# Nanobody variants against a pyridoxamine 5'-phosphate oxidase domain protein

The target was the pyridoxamine 5'-phosphate oxidase N-terminal domain-containing protein from Candidatus Tectomicrobia.

Target sequence: MAVPIPESHMRLLTEPIIAHLATIMPDGRPQVNPVWCDYDGTNVRVNAADDRQKSRNMVKRHYATVFLADGPYFWMEIRGRVIDVTKDGAMDHMHVMAKKYTGRDRYTPLREGETRVMYTIDPERVVVFGS

Starting nanobody, numbered sequentially: QVQLQESGGGLVQAGGSLRLSCAASGQTFSIFTMGWFRQAPGKEREFVALIRLRIGKTYYADSVQGRFTISRDNAETTVYLQMNSLKPEDTAVYYCAAGVYSPLTKREDYDYWGQGTQVTVSS

In silico complex, binder last:
Amino acid sequence: MAVPIPESHMRLLTEPIIAHLATIMPDGRPQVNPVWCDYDGTNVRVNAADDRQKSRNMVKRHYATVFLADGPYFWMEIRGRVIDVTKDGAMDHMHVMAKKYTGRDRYTPLREGETRVMYTIDPERVVVFGS
Amino acid sequence: QVQLQESGGGLVQAGGSLRLSCAASGQTFSIFTMGWFRQAPGKEREFVALIRLRIGKTYYADSVQGRFTISRDNAETTVYLQMNSLKPEDTAVYYCAAGVYSPLTKREDYDYWGQGTQVTVSS
Repeated sequence: MAVPIPESHMRLLTEPIIAHLATIMPDGRPQVNPVWCDYDGTNVRVNAADDRQKSRNMVKRHYATVFLADGPYFWMEIRGRVIDVTKDGAMDHMHVMAKKYTGRDRYTPLREGETRVMYTIDPERVVVFGS
Repeated sequence: QVQLQESGGGLVQAGGSLRLSCAASGQTFSIFTMGWFRQAPGKEREFVALIRLRIGKTYYADSVQGRFTISRDNAETTVYLQMNSLKPEDTAVYYCAAGVYSPLTKREDYDYWGQGTQVTVSS
């Protein structure tokens, strides 16, 4: 069951804050990358091209942590489990993300033939700091 | 590193029903979609149904929509195919398949396959 996001820190998910996504490498070490994310009211969603290391990590080792901060004294760590992986609607999701982070209505792919995948992350534990 | 085992095939009269099962074992945490394909003699293996394991969303081929139902157990490692109103053209070997992405309707999109179970519908 998804843990609710505290109202005090919800803006970290809804504002265009760059998230840091931690995933588990094949050797068990963490990998961390900046990502766009959004929140559907229950789960955190991230979007990535299917050929990236973070993408392979989330498929093979289904735990992921999303970290969002507005300075060092206001932040949220969402420890989660990847519960869905889909290409269906993934480009539409990128358009939503482009609107959130850049103000543009549409995402322009960086590479021809890019395959986008939407990863749905179920929050299992939420840790916050600041007020 | 996932193994799939089908069961429940057999001979049934037209208009009858049959329930197939597919149990997944091994590293099942790395699969997100399970489904069924079928292959009649001399034909290509065709998509029948799939389920997105952890969210429960289902997809069906047009030819079975409304007659077949795919479902999962609480552990999300076994899927079932309830086949109602069976027709002679449903006669085939039914294969369980497992993979990552959704929707996965082409055989090339699935990483793991069962051995198949024969379903024969007599007129």

All structures and outcomes below were predicted by computation, and none was verified by measurement.

## CDR1 and CDR2

With p.Phe29Thr/p.Arg54Lys, predicted binding came out stronger than for the starting design. In CDR1, Phe29 had only grazed target Lys60 and His62, whereas the smaller threonine settled against His62. In CDR2, Lys54 kept the arginine's contact with target Ile83 and added a hydrogen bond to His62, though it still lay near the like charge of target Arg81.

Elsewhere, framework Glu76 gained a salt bridge to target Arg81, and Ser102 in CDR3 a hydrogen bond to target Asp84. A better fit around His62 may have helped, but neither mutation could be credited alone. This variant became the current lead.

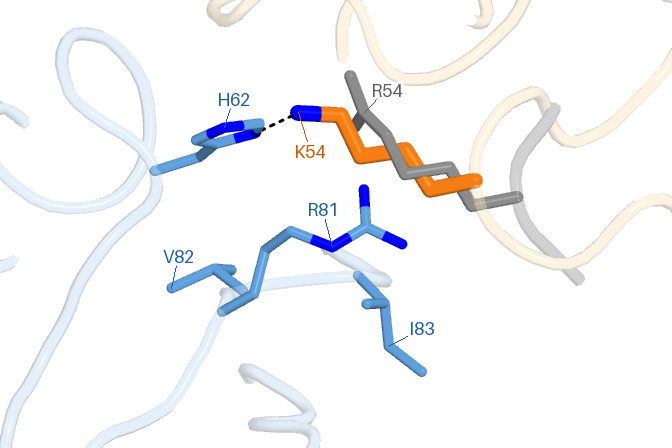
The p.Arg54Lys site, with the old side chain gray, the new one orange, and target His62, Arg81, Val82 and Ile83 blue. Here and below, any dashes link polar atoms that lie close in one sampled model; some don't hold up in repeat predictions, and the text doesn't count them.

## CDR3 and its neighbors along the target strand

Relative to the current lead, p.Ser30Phe/p.Tyr101Lys greatly weakened the predicted association. Tyr101 in CDR3 had rested against target Val85, Lys87 and Val117, while Ser30 in CDR1 had only brushed target Val59 and Lys60. The variant had no reliable bound structure, so any explanation was an inference, but lysine removed a broad ring and could have brought positive charge beside Lys87.

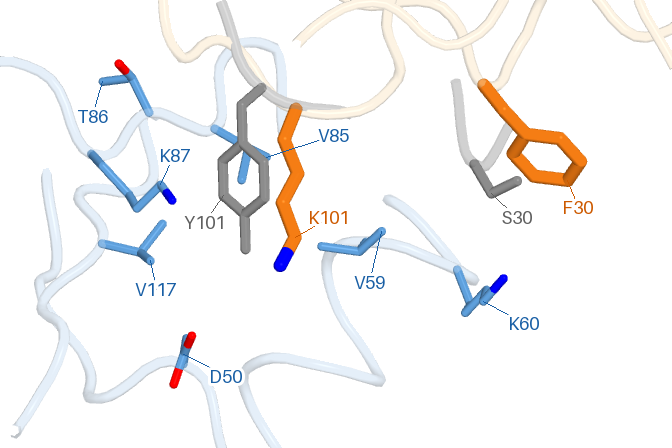
The p.Ser30Phe/p.Tyr101Lys sites, with target Val59, Lys60, Val85, Lys87 and Val117.

Had p.Ile55Tyr/p.Tyr101Leu gone ahead, it would have given a far weaker predicted binder than the current lead. Ile55 in CDR2 had leaned on target Ile83, and neither replacement could be placed with confidence. Leucine kept position 101 hydrophobic but may have covered target Val85 and Val117 less well than a ring. Alternatively, tyrosine was too bulky at 55.

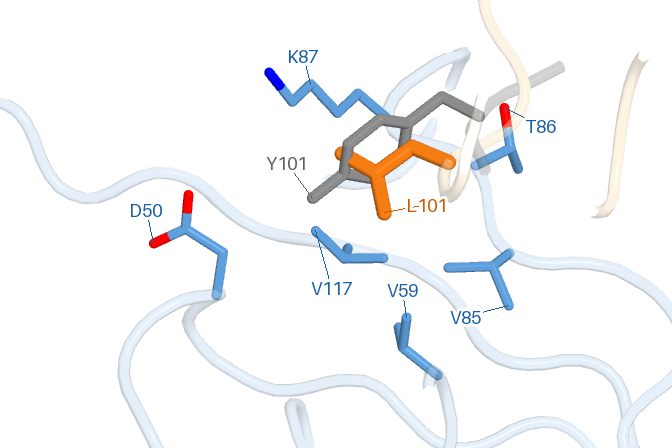
The p.Tyr101Leu site, with target Val85, Lys87 and Val117.

When p.Ser30Arg/p.Ser102Met was introduced into the current lead, modelled binding declined sharply. Binder Ser102 had hydrogen-bonded to target Asp84, paired backbone to backbone with target Val85, and used its backbone to bond to target Thr86. No dependable complex emerged. Methionine lacks serine's hydroxyl and may have crowded this close approach to the strand, though Arg30 could also have contributed.

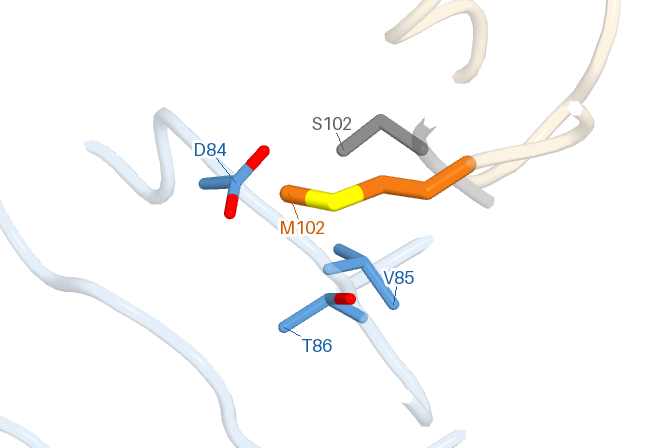
The p.Ser102Met mutation laid onto the earlier design's pose, with target Asp84, Val85 and Thr86.

It seemed from the prediction that p.Ile55Arg/p.Val100Leu was highly unfavorable to binding. Binder Ile55 had contacted target Ile83, and Val100 in CDR3 had sat against target Val59, on a helix, and Val85, on the strand. The new arrangement was uncertain, but both nonpolar contacts may have suffered, one from added charge and the other from added length.

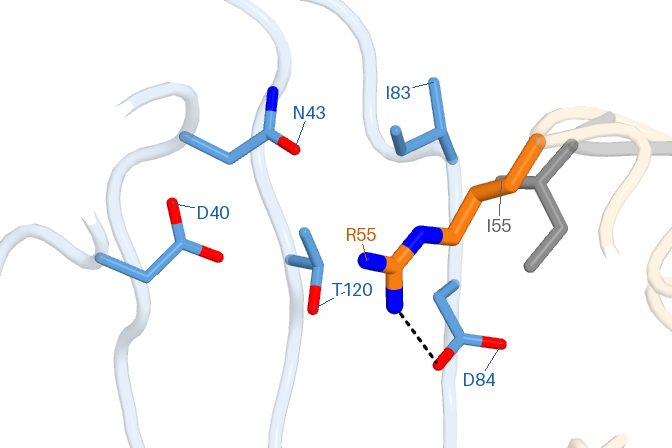
The p.Ile55Arg site, with target Asp40, Asn43, Ile83, Asp84 and Thr120.

The p.Phe32Ile/p.Tyr101Gln variant was predicted to be a much weaker binder than the current lead. Phe32 in CDR1 had spread across target Val59 and the strand from Val82 to Val85, complementing binder Tyr101. Removing both rings probably sacrificed much of the buried surface, and no convincing binding mode remained.

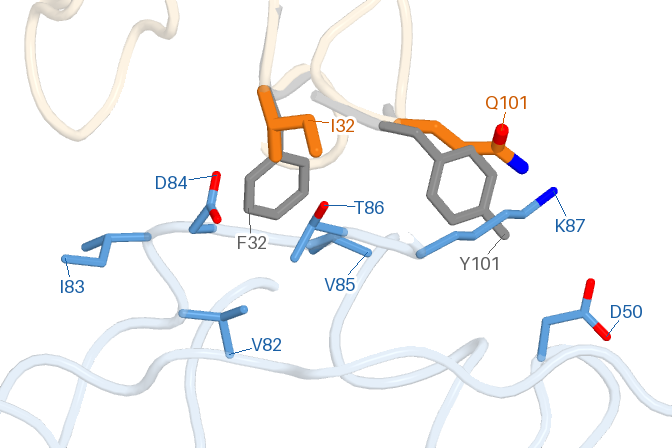
The p.Phe32Ile/p.Tyr101Gln mutations laid onto the earlier design's pose, with target Val82 through Lys87.

With p.Phe32Lys/p.Val100Ile, computed binding came out far weaker than for the current lead. Both original residues had touched target Val59 and Val85, and the new contacts could not be established. Burying lysine on that nonpolar patch seemed the likelier problem, although the extra carbon of isoleucine could not be assumed harmless.

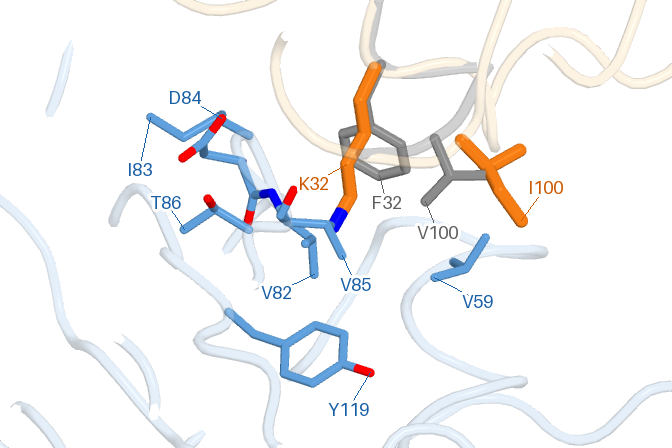
The p.Phe32Lys/p.Val100Ile mutations laid onto the earlier design's pose, with target Val59, Val82, Ile83 and Val85.

Relative to the current lead, p.Thr29Asp/p.Val100Tyr severely weakened the modelled association. Binder Thr29 had lain against target His62, and the variant yielded no trustworthy placement. Aspartate traded threonine's methyl group for a charge, while tyrosine may have overfilled the space that valine occupied beside target Val59 and Val85.

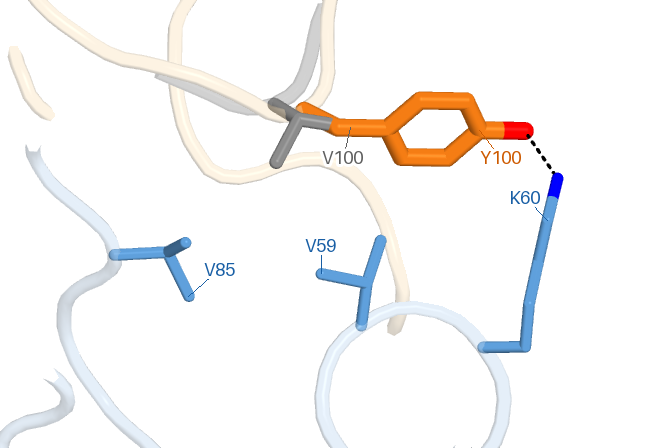
The p.Val100Tyr site, with target Val59, Lys60 and Val85.

If p.Arg52Phe/p.Tyr101Arg had been adopted, predicted binding would have fallen far below that of the current lead. Arg52 in CDR2 had formed a salt bridge with target Asp84, which phenylalanine cannot make. Arginine at 101 replaced the ring with a positive group that might repel target Lys87. Without a reliable complex or separate mutations, the loss could not be pinned on the salt bridge.

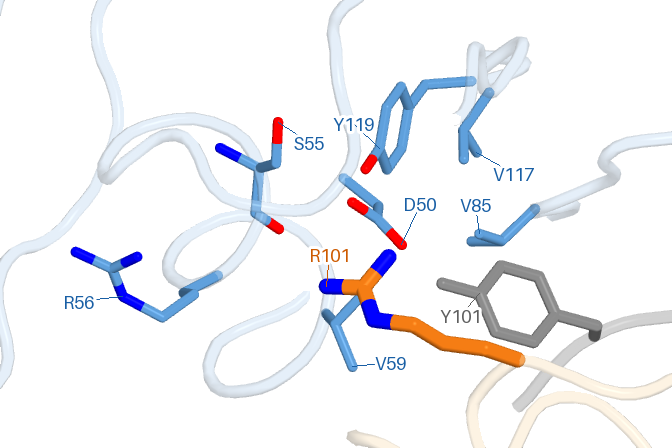
The p.Tyr101Arg mutation laid onto the earlier design's pose, with target Asp50, Val59, Val85 and Val117.

## Around target Asp84 and the Lys87–Asp88 loop

When p.Thr33Val/p.Pro103Asp was introduced into the current lead, predicted binding improved greatly. Pro103 in CDR3 had only skimmed target Thr86 and Asp88. Aspartate pressed against both and hydrogen-bonded to the backbone of target Lys87 and Asp88.

A carboxylate can accept hydrogen bonds from backbone amides, which plausibly outweighed the nearby negative charge of Asp88. Position 33 in CDR1 had no stable target contact before or after, though an indirect contribution remained possible. Both mutations were carried forward.

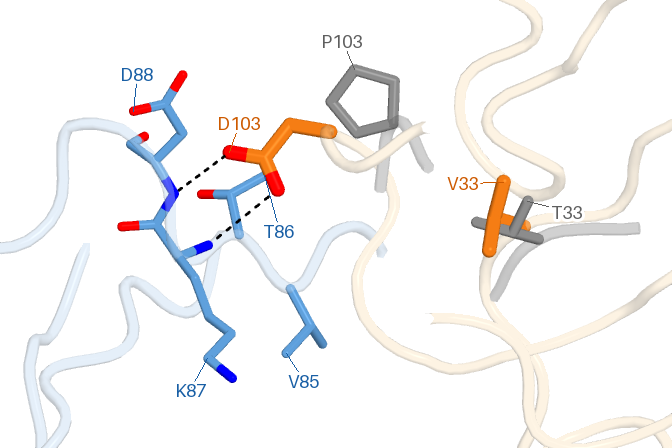
The p.Thr33Val/p.Pro103Asp sites, with target Val85, Thr86, Lys87 and Asp88.

Placed in this new lead, p.Phe32Leu/p.Val100Ile seemed strongly unfavorable to modelled binding. Both swaps preserved hydrophobic character, yet the nanobody could no longer be confidently positioned. This suggested that the patch around target Val59 and Val85 depended on shape, whether the flat ring of binder Phe32, the compactness of Val100, or both.

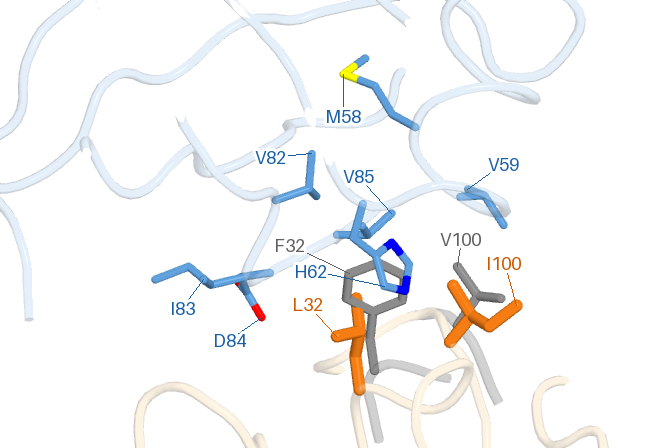
The p.Phe32Leu/p.Val100Ile sites, with target Val59, His62 and Val82 through Val85.

The p.Arg52Gly/p.Arg107Lys variant was a stronger predicted binder than the current lead. Glycine gave up the salt bridge to target Asp84 and made no lasting contact of its own, while position 107 in CDR3 had none with either residue. Binder Phe32 gained a contact with target His62.

These contacts did not readily explain the gain, though removing a large side chain may have let the loops settle differently. The Arg52 salt bridge was evidently dispensable here, and this variant became the current lead.

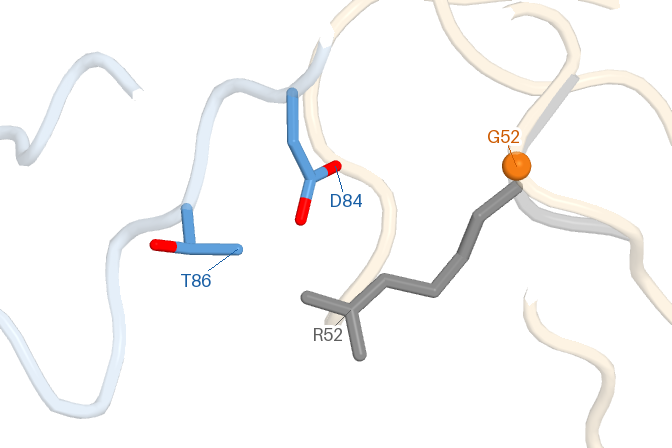
The p.Arg52Gly site, with target Asp84 and Thr86.

## The hydrophobic center and its rim

With p.Phe32Met/p.Asp103Ser, predicted binding came out much weaker than for the current lead. No credible bound geometry was found. Flexible methionine may have been a poor substitute for the ring that lay across target Val59, His62 and the strand. Serine, shorter than aspartate and uncharged, may have failed to hold the backbone of target Lys87 and Asp88.

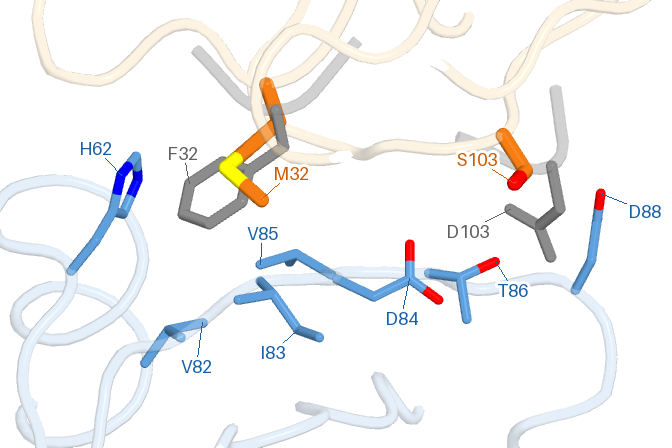
The p.Phe32Met/p.Asp103Ser sites, with target His62, Val82 through Thr86, and Asp88.

Relative to the current lead, p.Lys54Arg/p.Val100Ala greatly weakened the computed association. Alanine scarcely reached target Val59 and Val85. Arg54 retained the contacts with target His62 and Ile83 and added a hydrogen bond to the backbone of target Val82, but it lay close to target Arg81, which Lys54 by then did not.

Binder Glu76 also lost its salt bridge to Arg81, and binder Phe32 its contact with target Asp84. Poorer packing and less favorable charges probably outweighed the extra hydrogen bond.

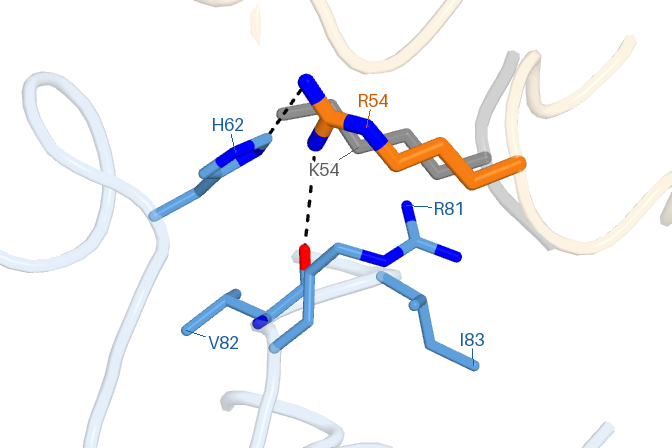
The p.Lys54Arg site, with target His62, Arg81, Val82 and Ile83.

Had p.Phe32Ile/p.Asp103Ser gone ahead, the current lead would have been by far the better predicted binder. The variant's contacts were unresolved, but branched isoleucine seemed unlikely to cover the target strand as phenylalanine had. Because Ser103 had also accompanied Met32, losing aspartate's bonds to the target loop could equally have explained both results.

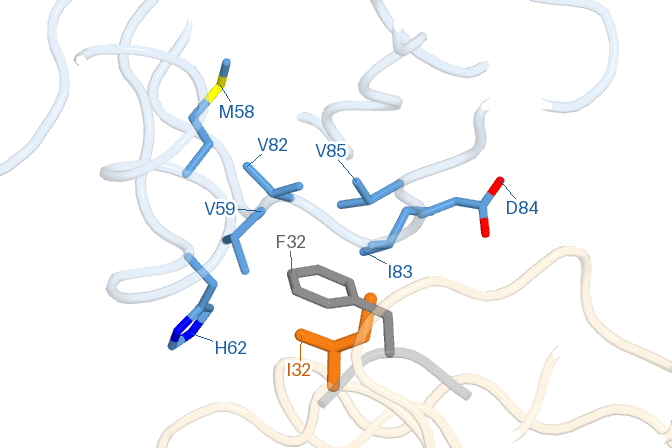
The p.Phe32Ile site, with target Met58, Val59, His62 and Val82 through Val85.

When p.Lys54Arg/p.Ser102Trp entered the current lead, expected binding declined steeply. No well-defined complex remained. Tryptophan could not reproduce serine's small hydroxyl beside target Asp84 and may have pushed the backbone away from target Val85. That fitted the earlier methionine result, although Arg54 may again have shared the blame.

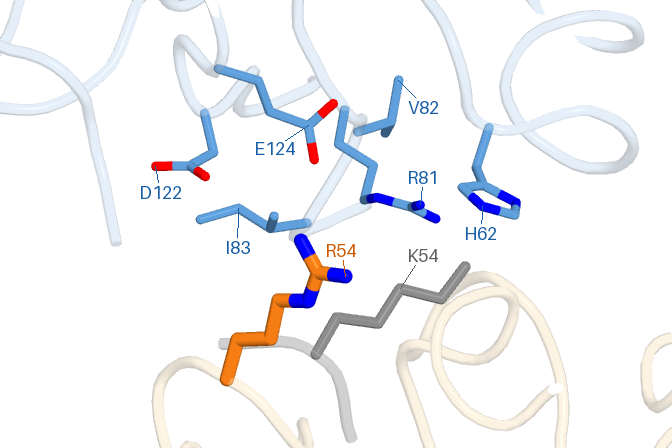
The p.Lys54Arg site, with target His62, Arg81, Ile83, Asp122 and Glu124.

In the model, p.Ile55Trp/p.Tyr101Glu appeared very unfavorable to binding. Binder Ile55 had nestled against target Ile83 and Asp84, where tryptophan may have been too large, though the variant's position was too uncertain to tell. Glutamate at 101 could in principle have paired with target Lys87, but it offered little nonpolar surface for target Val85 and Val117.

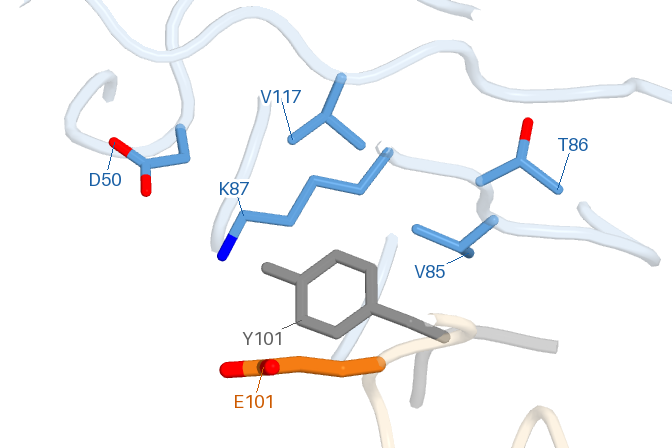
The p.Tyr101Glu mutation laid onto the earlier design's pose, with target Val85, Lys87 and Val117.

The p.Ser30Asn/p.Leu104Val variant was a weaker predicted binder than the current lead. Asn30 brushed target Val59 and Lys60 as serine had, and Val104 in CDR3 kept leucine's contact with target Lys87.

The differences lay elsewhere. Binder Asp103 gained packing against target Lys87 and Asp88 and a hydrogen bond to the backbone of target Gly89. Meanwhile, binder Thr29 and Phe32 lost their packing against target His62, and Phe32 also against target Asp84. The nanobody may have shifted toward the CDR3 side at the expense of CDR1.

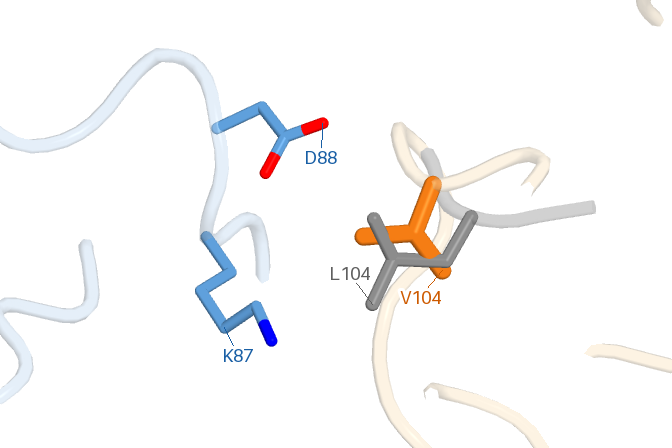
The p.Leu104Val site, with target Lys87 and Asp88.

## The interface as a whole

The best design carried p.Phe29Thr/p.Thr33Val/p.Arg52Gly/p.Arg54Lys/p.Pro103Asp/p.Arg107Lys. It had a confidently modelled interface and was predicted to bind far better than the starting nanobody.

Final sequence: QVQLQESGGGLVQAGGSLRLSCAASGQTTSIFVMGWFRQAPGKEREFVALIGLKIGKTYYADSVQGRFTISRDNAETTVYLQMNSLKPEDTAVYYCAAGVYSDLTKKEDYDYWGQGTQVTVSS

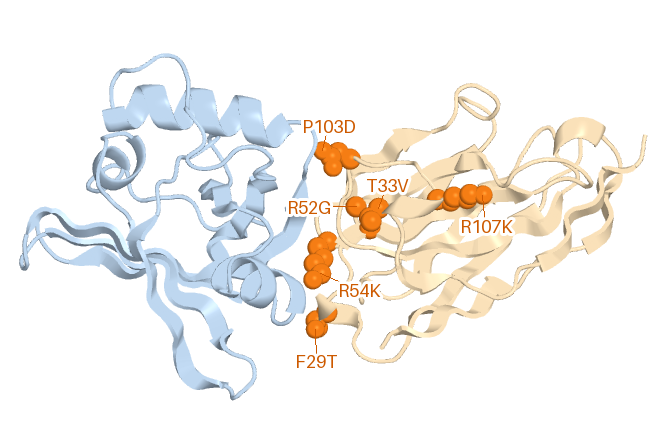
The whole final complex, with the target pale blue, the binder pale orange, and side chains that differ from the start as orange spheres.

The predictions favored a closely fitted nonpolar center over target Val59, the Val82–Val85 strand and Val117. On the binder, that meant aromatic Phe32 and Tyr101, compact Val100 and aliphatic Ile55. Small, polar Ser102 bonded to the same strand, while Asp103 engaged the backbone of target Lys87 and Asp88, with Leu104 alongside.

At the rim, the favored design set Thr29 and Lys54 against target His62 and paired Glu76 with target Arg81. Position 52 tolerated glycine, and in the final complex target Asp84 formed a salt bridge with binder Lys57 instead.

Because mutations came in pairs, preferences at single positions remained inferences. Taken together, the predictions argued against replacing the rings at binder positions 32 and 101, resizing Val100, enlarging Ile55 or Ser102, giving up the Asp103 carboxylate, or putting charge into the nonpolar center.